Side-chain swaps in a minibinder against an NYN domain-containing protein

The binder covered a mostly helical surface of the target, an NYN domain-containing protein, where nonpolar side chains lay among acidic and basic ones. All structures, and all gains, losses and ties described here, came from computation rather than measurement.

Target sequence: MKVAILVDGGYYKKKAMKAFGNISAKDRAMELYSYCNRHLKETLFQKEVHHDLYRIFYYDCPPIDKQVFHPVLGTVVDFSRSDTKSWTNDFFKELSRKRKIALRLGELSENTVHYNLKYDSTKKLVNGSKSVEDLTTTDFELNLEQKGVDMRIGLDIAQLAFKKQVEKIILIAGDSDFVPAAKLARREGIDFILDPLGAHIKDNLSLHIDGLRTCDSAFKTLSN

Starting binder, 64 residues: GFFSFFSSDDLALFFFLLERYSDDSEIASYVIVAFFLGDYDLLQQLKNGEISRDEFKQRVDDQL

The two are predicted to dock like this:
């Protein structure tokens, strides 16, 4: 079966950081590529199947390239010269060298970039188990608003279905906003698989996909 | 390439709606599906405010 694999890059990087830790850009790119290739081998109806890769579409945004105030540090963080920018550019470079990779880069909404309290830290402050004086940099996360990533995913799903270029789509994402595109693909006879990297999905979403599959137990352990 | 299969008026309507709803990934997904279903009249009704977002989503879902 000919297969397209669509990767929400922000979602993958976030889950992979939790599962495998902070690693080099080259190793993350190799990890992602190997993970995608594991999806090409599966057992269906008690038989082992090896699918043919049409393409891996990787969706992300360019690295942040501006200065952002950090409320705990009390200073500006300059991302234009950051290790994060360097790492991200190296990651895209290593990915683009992989056979059958297509990068789909959107835009960041840099006007809204700021540090937010993590949800768990907010809960601890509200319930009194943590005080304001106890806050550290680890209680905050950078808020990045991505433009066009979800739209590019949906458009590529619809294009693949319209042109009948593949028989199976594997979407590596946790987002439910693609339900109409998944329904369109399935109407056109395409087998639609979601890989939420071990995360729980809503019942409504599960009604409109042909399967769930996560290809590494490291992700499943973190979700439990 | 790919978009040469569509009229310039239909493409203009499509991309206008994608731009208008670029901050709402759910409705944008329905706009994409309506376009590939070929329901340009429904897209025009959404553009003109003749139907609500909820009505638009339901009418696309009825075709799927």
């Amino acid at each position: 079966m000919k297969v397209a694999i669509l990767v929400d890059g922000g979602y993958y990087k976030k889950k992979a950081m939790k599962a495998f830790g902070n690693i080099s850009a080259k190793d993350r790119a190799m990890e992602l590529y190997s993970y995608c290739n594991r999806h090409l081998k599966e057992t269906l109806f008690q038989k082992e199947v090896h699918h043919d890769l049409y393409r891996i579409f990787y969706y992300d945004c360019p690295p942040i390239d501006k200065q952002v105030f950090h409320p705990v540090l009390g200073t500006v963080v300059d991302f234009s010269r950051s290790d994060t920018k360097s790492w991200t550019n190296d990651f895209f470079k290593e990915l683009s060298r992989k056979r059958k990779i297509a990068l789909r880069l959107g835009e960041l909404s840099e006007n809204t970039v700021h540090y937010n309290l993590k949800y768990d830290s907010t809960k601890k402050l509200v319930n009194g188990s943590k005080s304001v004086e106890d806050l550290t940099t680890t209680d905050f996360e950078l808020n990045l608003e991505q433009k066009g990533v979800d739209m590019r995913i949906g458009l590529d799903i619809a294009q693949l279905a319209f042109k009948k270029q593949v028989e199976k789509i594997i979407l590596i994402a946790g987002d439910s906003d693609f339900v109409p595109a998944a329904k369109l693909a399935r109407r056109e006879g395409i087998d639609f698989i979601l890989d939420p990297l071990g995360a729980h999905i809503k019942d409504n979403l599960s009604l409109h996909i042909d399967g769930l599959r996560t290809c590494d137990s490291a992700f499943k352990t973190l979700s439990n | 390439g790919f978009f040469s299969f569509f009229s310039s008026d239909d493409l203009a309507l499509f991309f206008f709606l994608l731009e208008r709803y670029s901050d709402d990934s759910e409705i944008a997904s329905y706009v994409i599906v309506a376009f590939f279903l070929g329901d340009y009249d429904l897209l025009q009704q959404l553009k003109n405010g003749e139907i609500s977002r909820d009505e638009f989503k339901q009418r696309v879902d009825d075709q799927l």

One helical stretch of the target supplied D150, M151, G154, L155, A158, Q159, F162 and K163. A second supplied F178, P180, A181, K183, L184 and R187, with D177 in the loop just before it. The binder laid its helix 2 across both stretches, with further contacts from helices 1 and 4 and both ends of its chain. Each mutant was made from the running best, initially the starting design, and compared with it.

1. F2→Y + F6→Y had a negative predicted effect. In the binder's N-terminal loop, F2 had rested against target Q159, F162 and K163, and F6 against target F162. The mutant could not be placed reliably on the target, so its contacts were unknown. Tyrosine adds a hydroxyl that is costly to bury without a partner, which may have mattered here, but neither swap was tested alone. The starting design was retained.

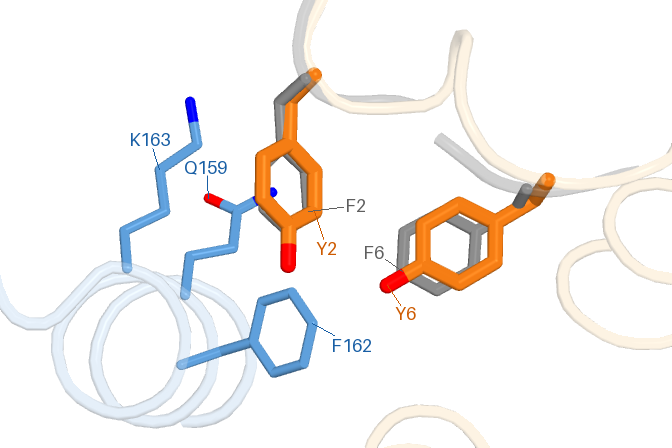
F2→Y + F6→Y beside target Q159, F162 and K163, with old side chains in gray, new ones in orange and target residues in blue. The close-ups each come from a single predicted structure, whose polar contacts are dashed; only those that persist from model to model count as bonds in the text.

2. For F14→I, the predicted effect was negative. F14, in binder helix 1, had touched target L155, and with isoleucine there the model gave no dependable binding arrangement. Both side chains are hydrophobic, so that property alone was evidently insufficient. The shorter, branched isoleucine may have filled the space less well than the flat ring. F14 stayed.

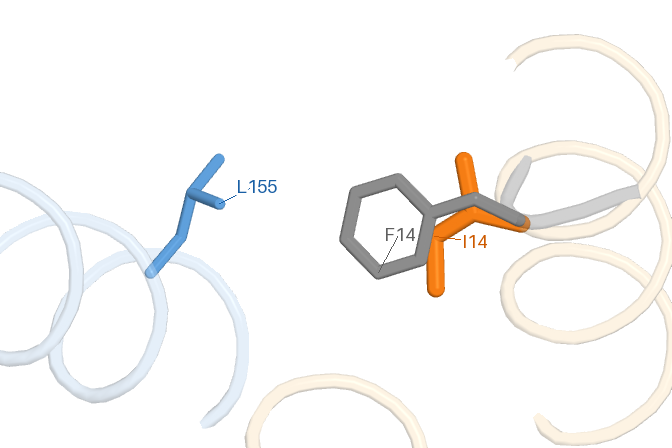
F14→I shown with target L155.

3. L64→G produced a large negative predicted effect. The binder's last residue had lain against target K183 and L184, and the position of the mutant on the target was uncertain. Leucine can cover both another leucine and the hydrocarbon stem of a lysine. Glycine offers no side chain and makes the backbone more flexible, so the swap probably removed an anchor for this end of the binder. It was not kept.

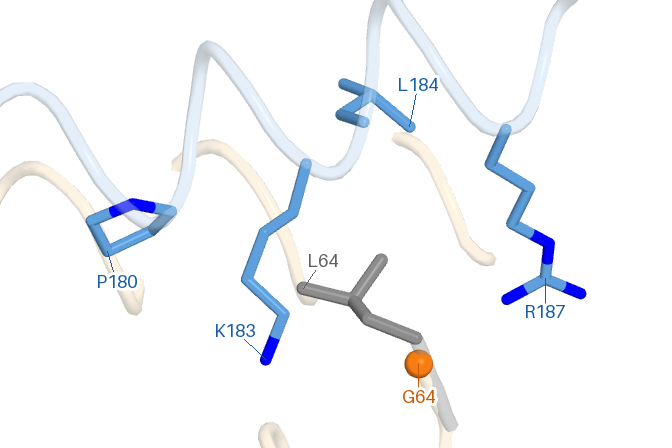
L64→G shown with target P180, K183, L184 and R187.

4. The predicted effect of F14→Y was strongly negative. No trustworthy complex emerged to show what became of the contact between this helix 1 position and target L155. Tyrosine preserved the ring but added a polar tip, which may have been hard to accommodate in nonpolar surroundings. Together with mutant 2, this suggested that the position depended on both the shape and the nonpolar character of phenylalanine, which was again retained.

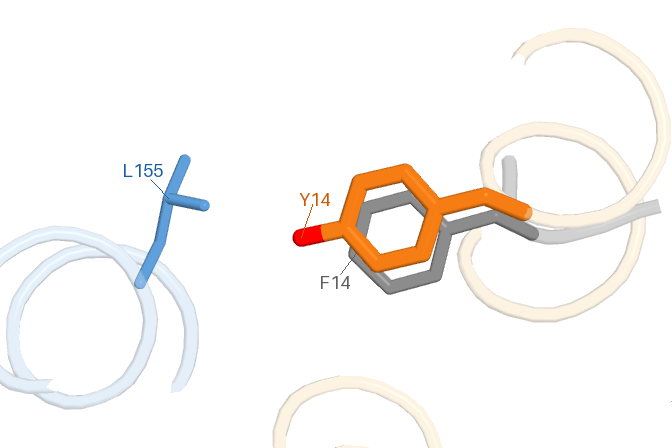
F14→Y shown with target L155.

5. With F2→V, the predicted effect was positive. Valine in the binder's N-terminal loop reached the same target residues as phenylalanine had: Q159, F162 and K163. An aromatic ring was therefore not needed to cover this patch. A compact nonpolar group may have sat more easily against the target's ring and the stems of its polar neighbors, although the unchanged partners did not explain the gain. This mutant became the running best.

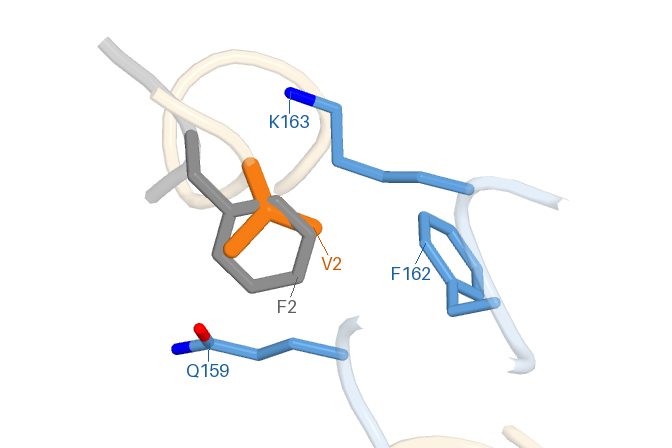
F2→V shown with target Q159, F162 and K163.

6. S29→I had a positive predicted effect. S29, in binder helix 2, had hydrogen-bonded to the backbone of target D177 and touched P180. Isoleucine gave up those interactions and settled against target D177 and F178. Nearby, binder S25 lost its packing contact with D177. The likely explanation was that burying a larger nonpolar side chain beside the target's phenylalanine was worth more than the serine's hydrogen bond. I29 was carried forward with V2.

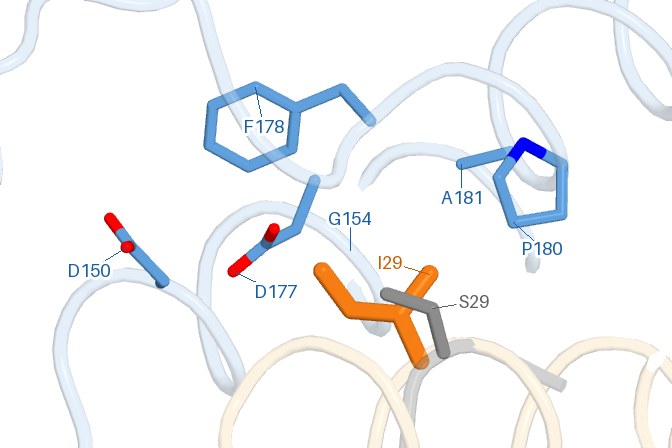
S29→I shown with target D150, G154, D177, F178, P180 and A181.

7. For S25→H, the predicted effect came out negative. S25, in binder helix 2, had touched target D150 and formed a hydrogen bond to D177. Histidine kept the D150 contact but lost the bond. A small hydroxyl is well suited to donating a hydrogen bond to a nearby carboxylate, and the bulkier ring probably could not adopt the same geometry. The running best kept its serine.

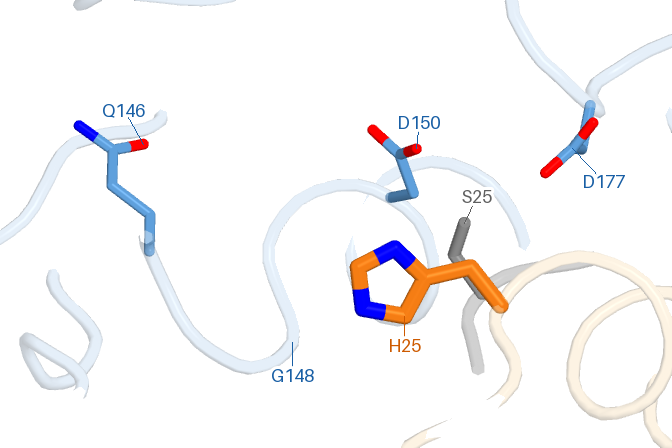
S25→H shown with target Q146, G148, D150 and D177.

8. F36→S had a large negative predicted effect. From binder helix 2, F36 had spanned target L155, A158, Q159 and F162, whereas serine reached only F162. The N-terminal loop was also affected: binder V2 lost target Q159 and K163, and binder F5 lost target F162. A new hydrogen bond from binder S25 to target D150 did not compensate. The ring appeared both to cover a largely nonpolar patch and to support the neighboring loop, and it was retained.

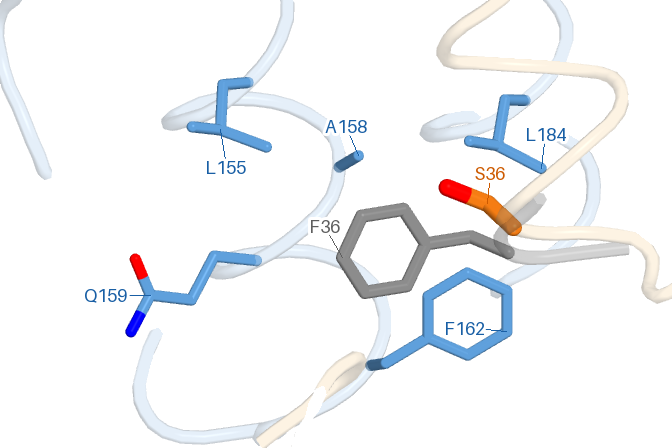
F36→S shown with target L155, A158, Q159, F162 and L184.

9. F36→D gave a strongly negative predicted effect. The model could not settle on how this mutant met the target. Aspartate removed the ring that had covered target L155, A158, Q159 and F162, and introduced a charge that would be expensive to shield from water. As with serine, a small polar group was presumably a poor match for this patch. The running best was unchanged.

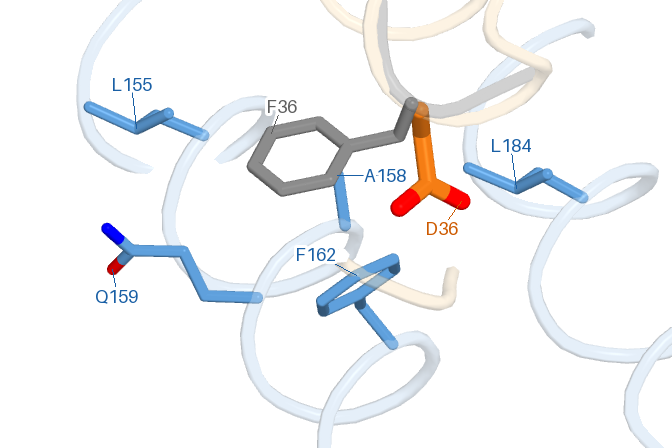
F36→D, overlaid on the earlier design's pose, shown with target L155, A158, Q159, F162 and L184.

10. The predicted effect of F3→E + Y30→F was negative. F3, in the binder's N-terminal loop, had only grazed target L155 and Q159, and glutamate made no lasting contact. In helix 2, phenylalanine lay against target P180 just as tyrosine had. Binder V2, however, lost target F162 and K163. The new charge may have unsettled the loop, but its contribution could not be separated from the loss of the tyrosine hydroxyl. Neither swap was adopted.

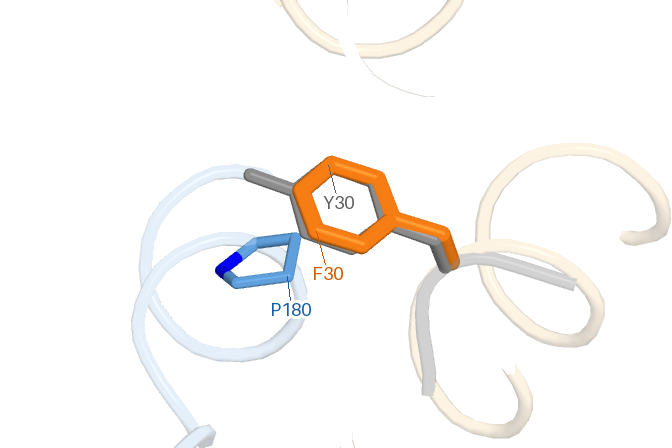
Y30→F shown with target P180.

11. V33→I had a negative predicted effect. V33, in binder helix 2, had fitted against target P180 and L184. Isoleucine kept both and also reached A181, so the wider contact did not translate into a better design. The space probably suited valine already, and the extra carbon may have crowded it or nudged the helix out of position. V33 stayed.

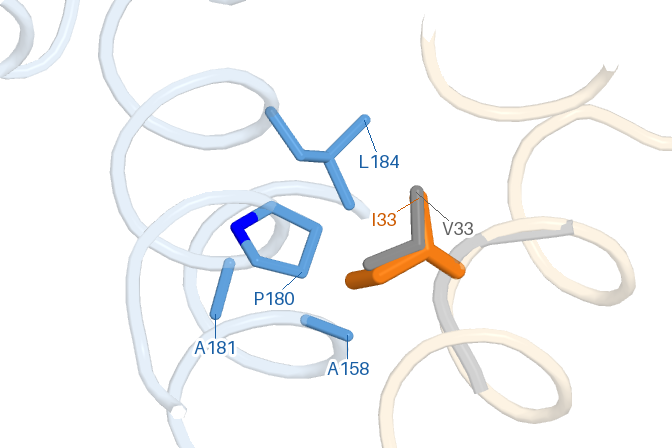
V33→I shown with target A158, P180, A181 and L184.

12. For S4→D + E26→N, the predicted effect was neutral. Neither serine nor aspartate at binder loop position 4 engaged the target consistently. E26, in helix 2, had touched target D177 and shared a backbone hydrogen bond with it, while placing one negative charge near another. Asparagine kept the contact but lost both the charge clash and the bond. These changes may have offset each other, though the pairing left individual effects unresolved. The running best was not replaced.

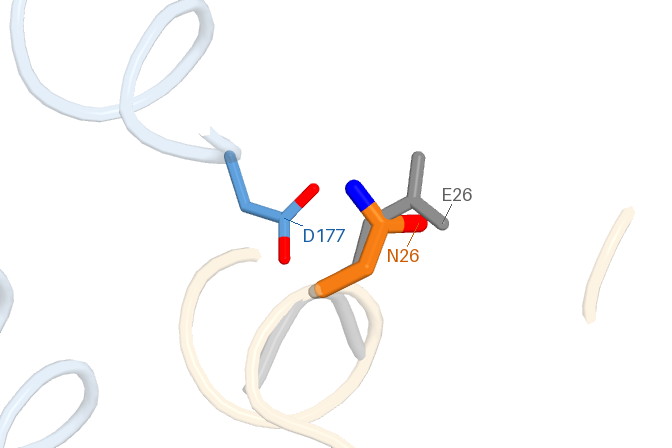
E26→N shown with target D177.

13. I29→Y + V33→I resulted in a large negative predicted effect. In binder helix 2, I29 had contacted target D177 and F178, and V33 had contacted target P180 and L184. No reliable placement was found for the mutant. V33→I alone had been less damaging in mutant 11, which suggested that tyrosine added to the harm, perhaps because enlarging side chains on successive helical turns overfilled the interface. Both swaps were dropped.

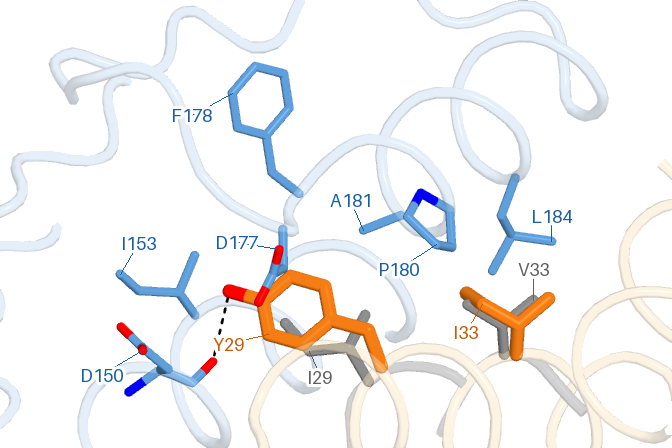
I29→Y + V33→I shown with target D150, I153, D177, F178, P180, A181 and L184.

14. With F16→E + A28→Q, the predicted effect was positive. Position 16, in binder helix 1, had no persistent target contact before or after. In helix 2, glutamine touched target M151, as alanine had. Its longer side chain may have covered the methionine more fully, while glutamate may have suited a position outside the interface better than a hydrophobic ring. The contacts did not account for the gain, and neither swap could be credited alone. Both entered the running best.

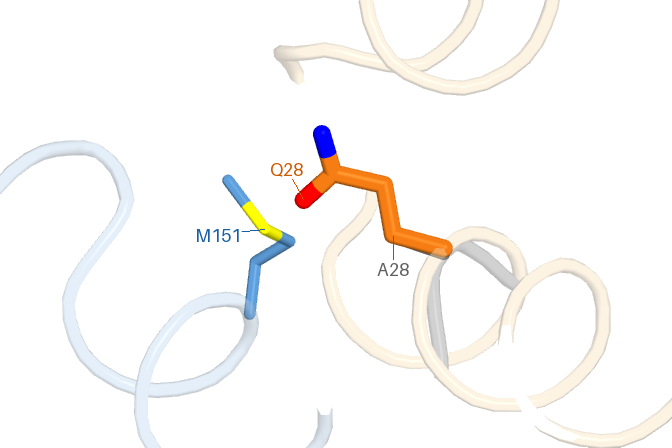
A28→Q shown with target M151.

15. The predicted effect of F3→H + V33→L was strongly negative. Histidine lost the faint contact that binder F3 had made with target L155 and Q159. Leucine in helix 2 added target A181 to valine's partners, P180 and L184. Binder D61 gained a salt bridge to target K183, but binder V2 lost target Q159 and K163, and binder F5 lost target F162. Crowding at position 33 would agree with mutant 11, and disruption of the loop with mutant 10, so either swap could have been responsible. Neither was kept.

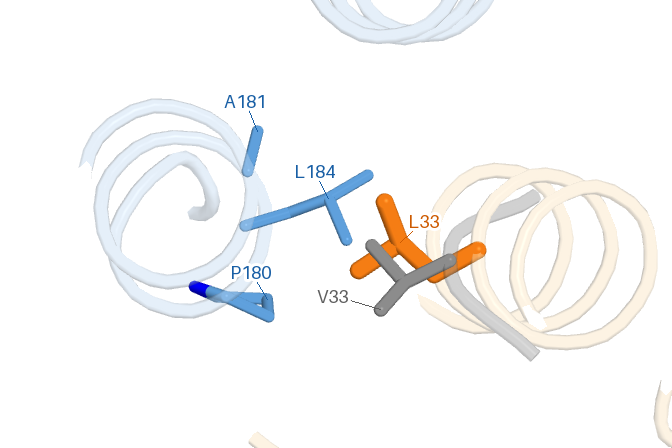
V33→L shown with target P180, A181 and L184.

16. E26→N had an essentially neutral predicted effect. In the running best, this helix 2 glutamate touched target D177 and brought their negative charges close together. Asparagine preserved the contact and removed the charge, with no clear benefit. Consistent with mutant 12, the repulsion seemed to cost little, perhaps because water screened it. E26 remained.

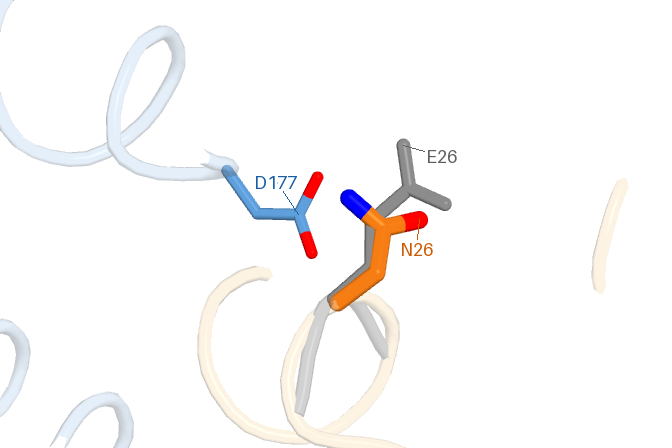
E26→N shown with target D177.

The best design overall was mutant 14, which carried F2→V + F16→E + S29→I + A28→Q. Its predicted improvement over the starting design was large, and its interface was modelled with confidence.

Final binder: GVFSFFSSDDLALFFELLERYSDDSEIQIYVIVAFFLGDYDLLQQLKNGEISRDEFKQRVDDQL

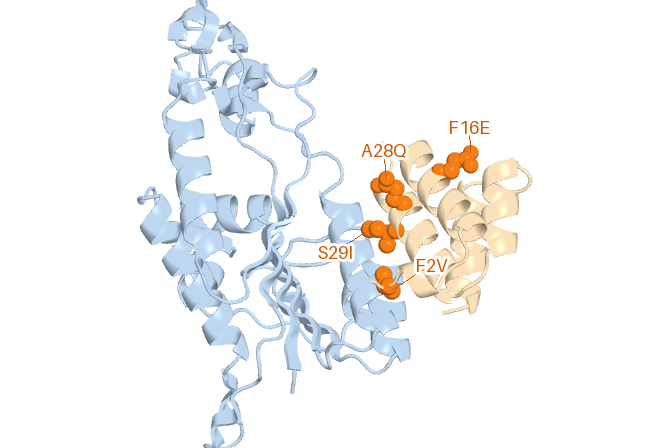
The final complex, with the target in pale blue, the binder in pale orange and side chains that differ from the start as orange spheres.

Taken together, the predictions favored a closely fitted nonpolar face on binder helix 2. This meant a large ring at position 36 over target L155, A158, Q159 and F162, isoleucine at 29 beside target D150, D177 and F178, and compact valine at 33 against target P180 and L184. Binder I32 covered target M151, G154 and L155, although it was never varied. A small hydrogen-bond donor was preferred at binder position 25, facing target D177, while position 26 accepted glutamate or asparagine.

Around that face, the predictions favored valine at binder position 2 near target F162 and leucine at 64 against target P180, K183 and L184. They also favored keeping binder F14, even though it was not among the final design's direct contacts. Binder E16 and Q28 were supported only as a pair. The changes they advised against were small polar residues at 36, added bulk at 33, histidine at 25, isoleucine or tyrosine at 14, and glycine at 64. Tyrosine at 2, 6 or 29 and polar replacements for F3 also warranted caution, although these were tested only alongside other swaps.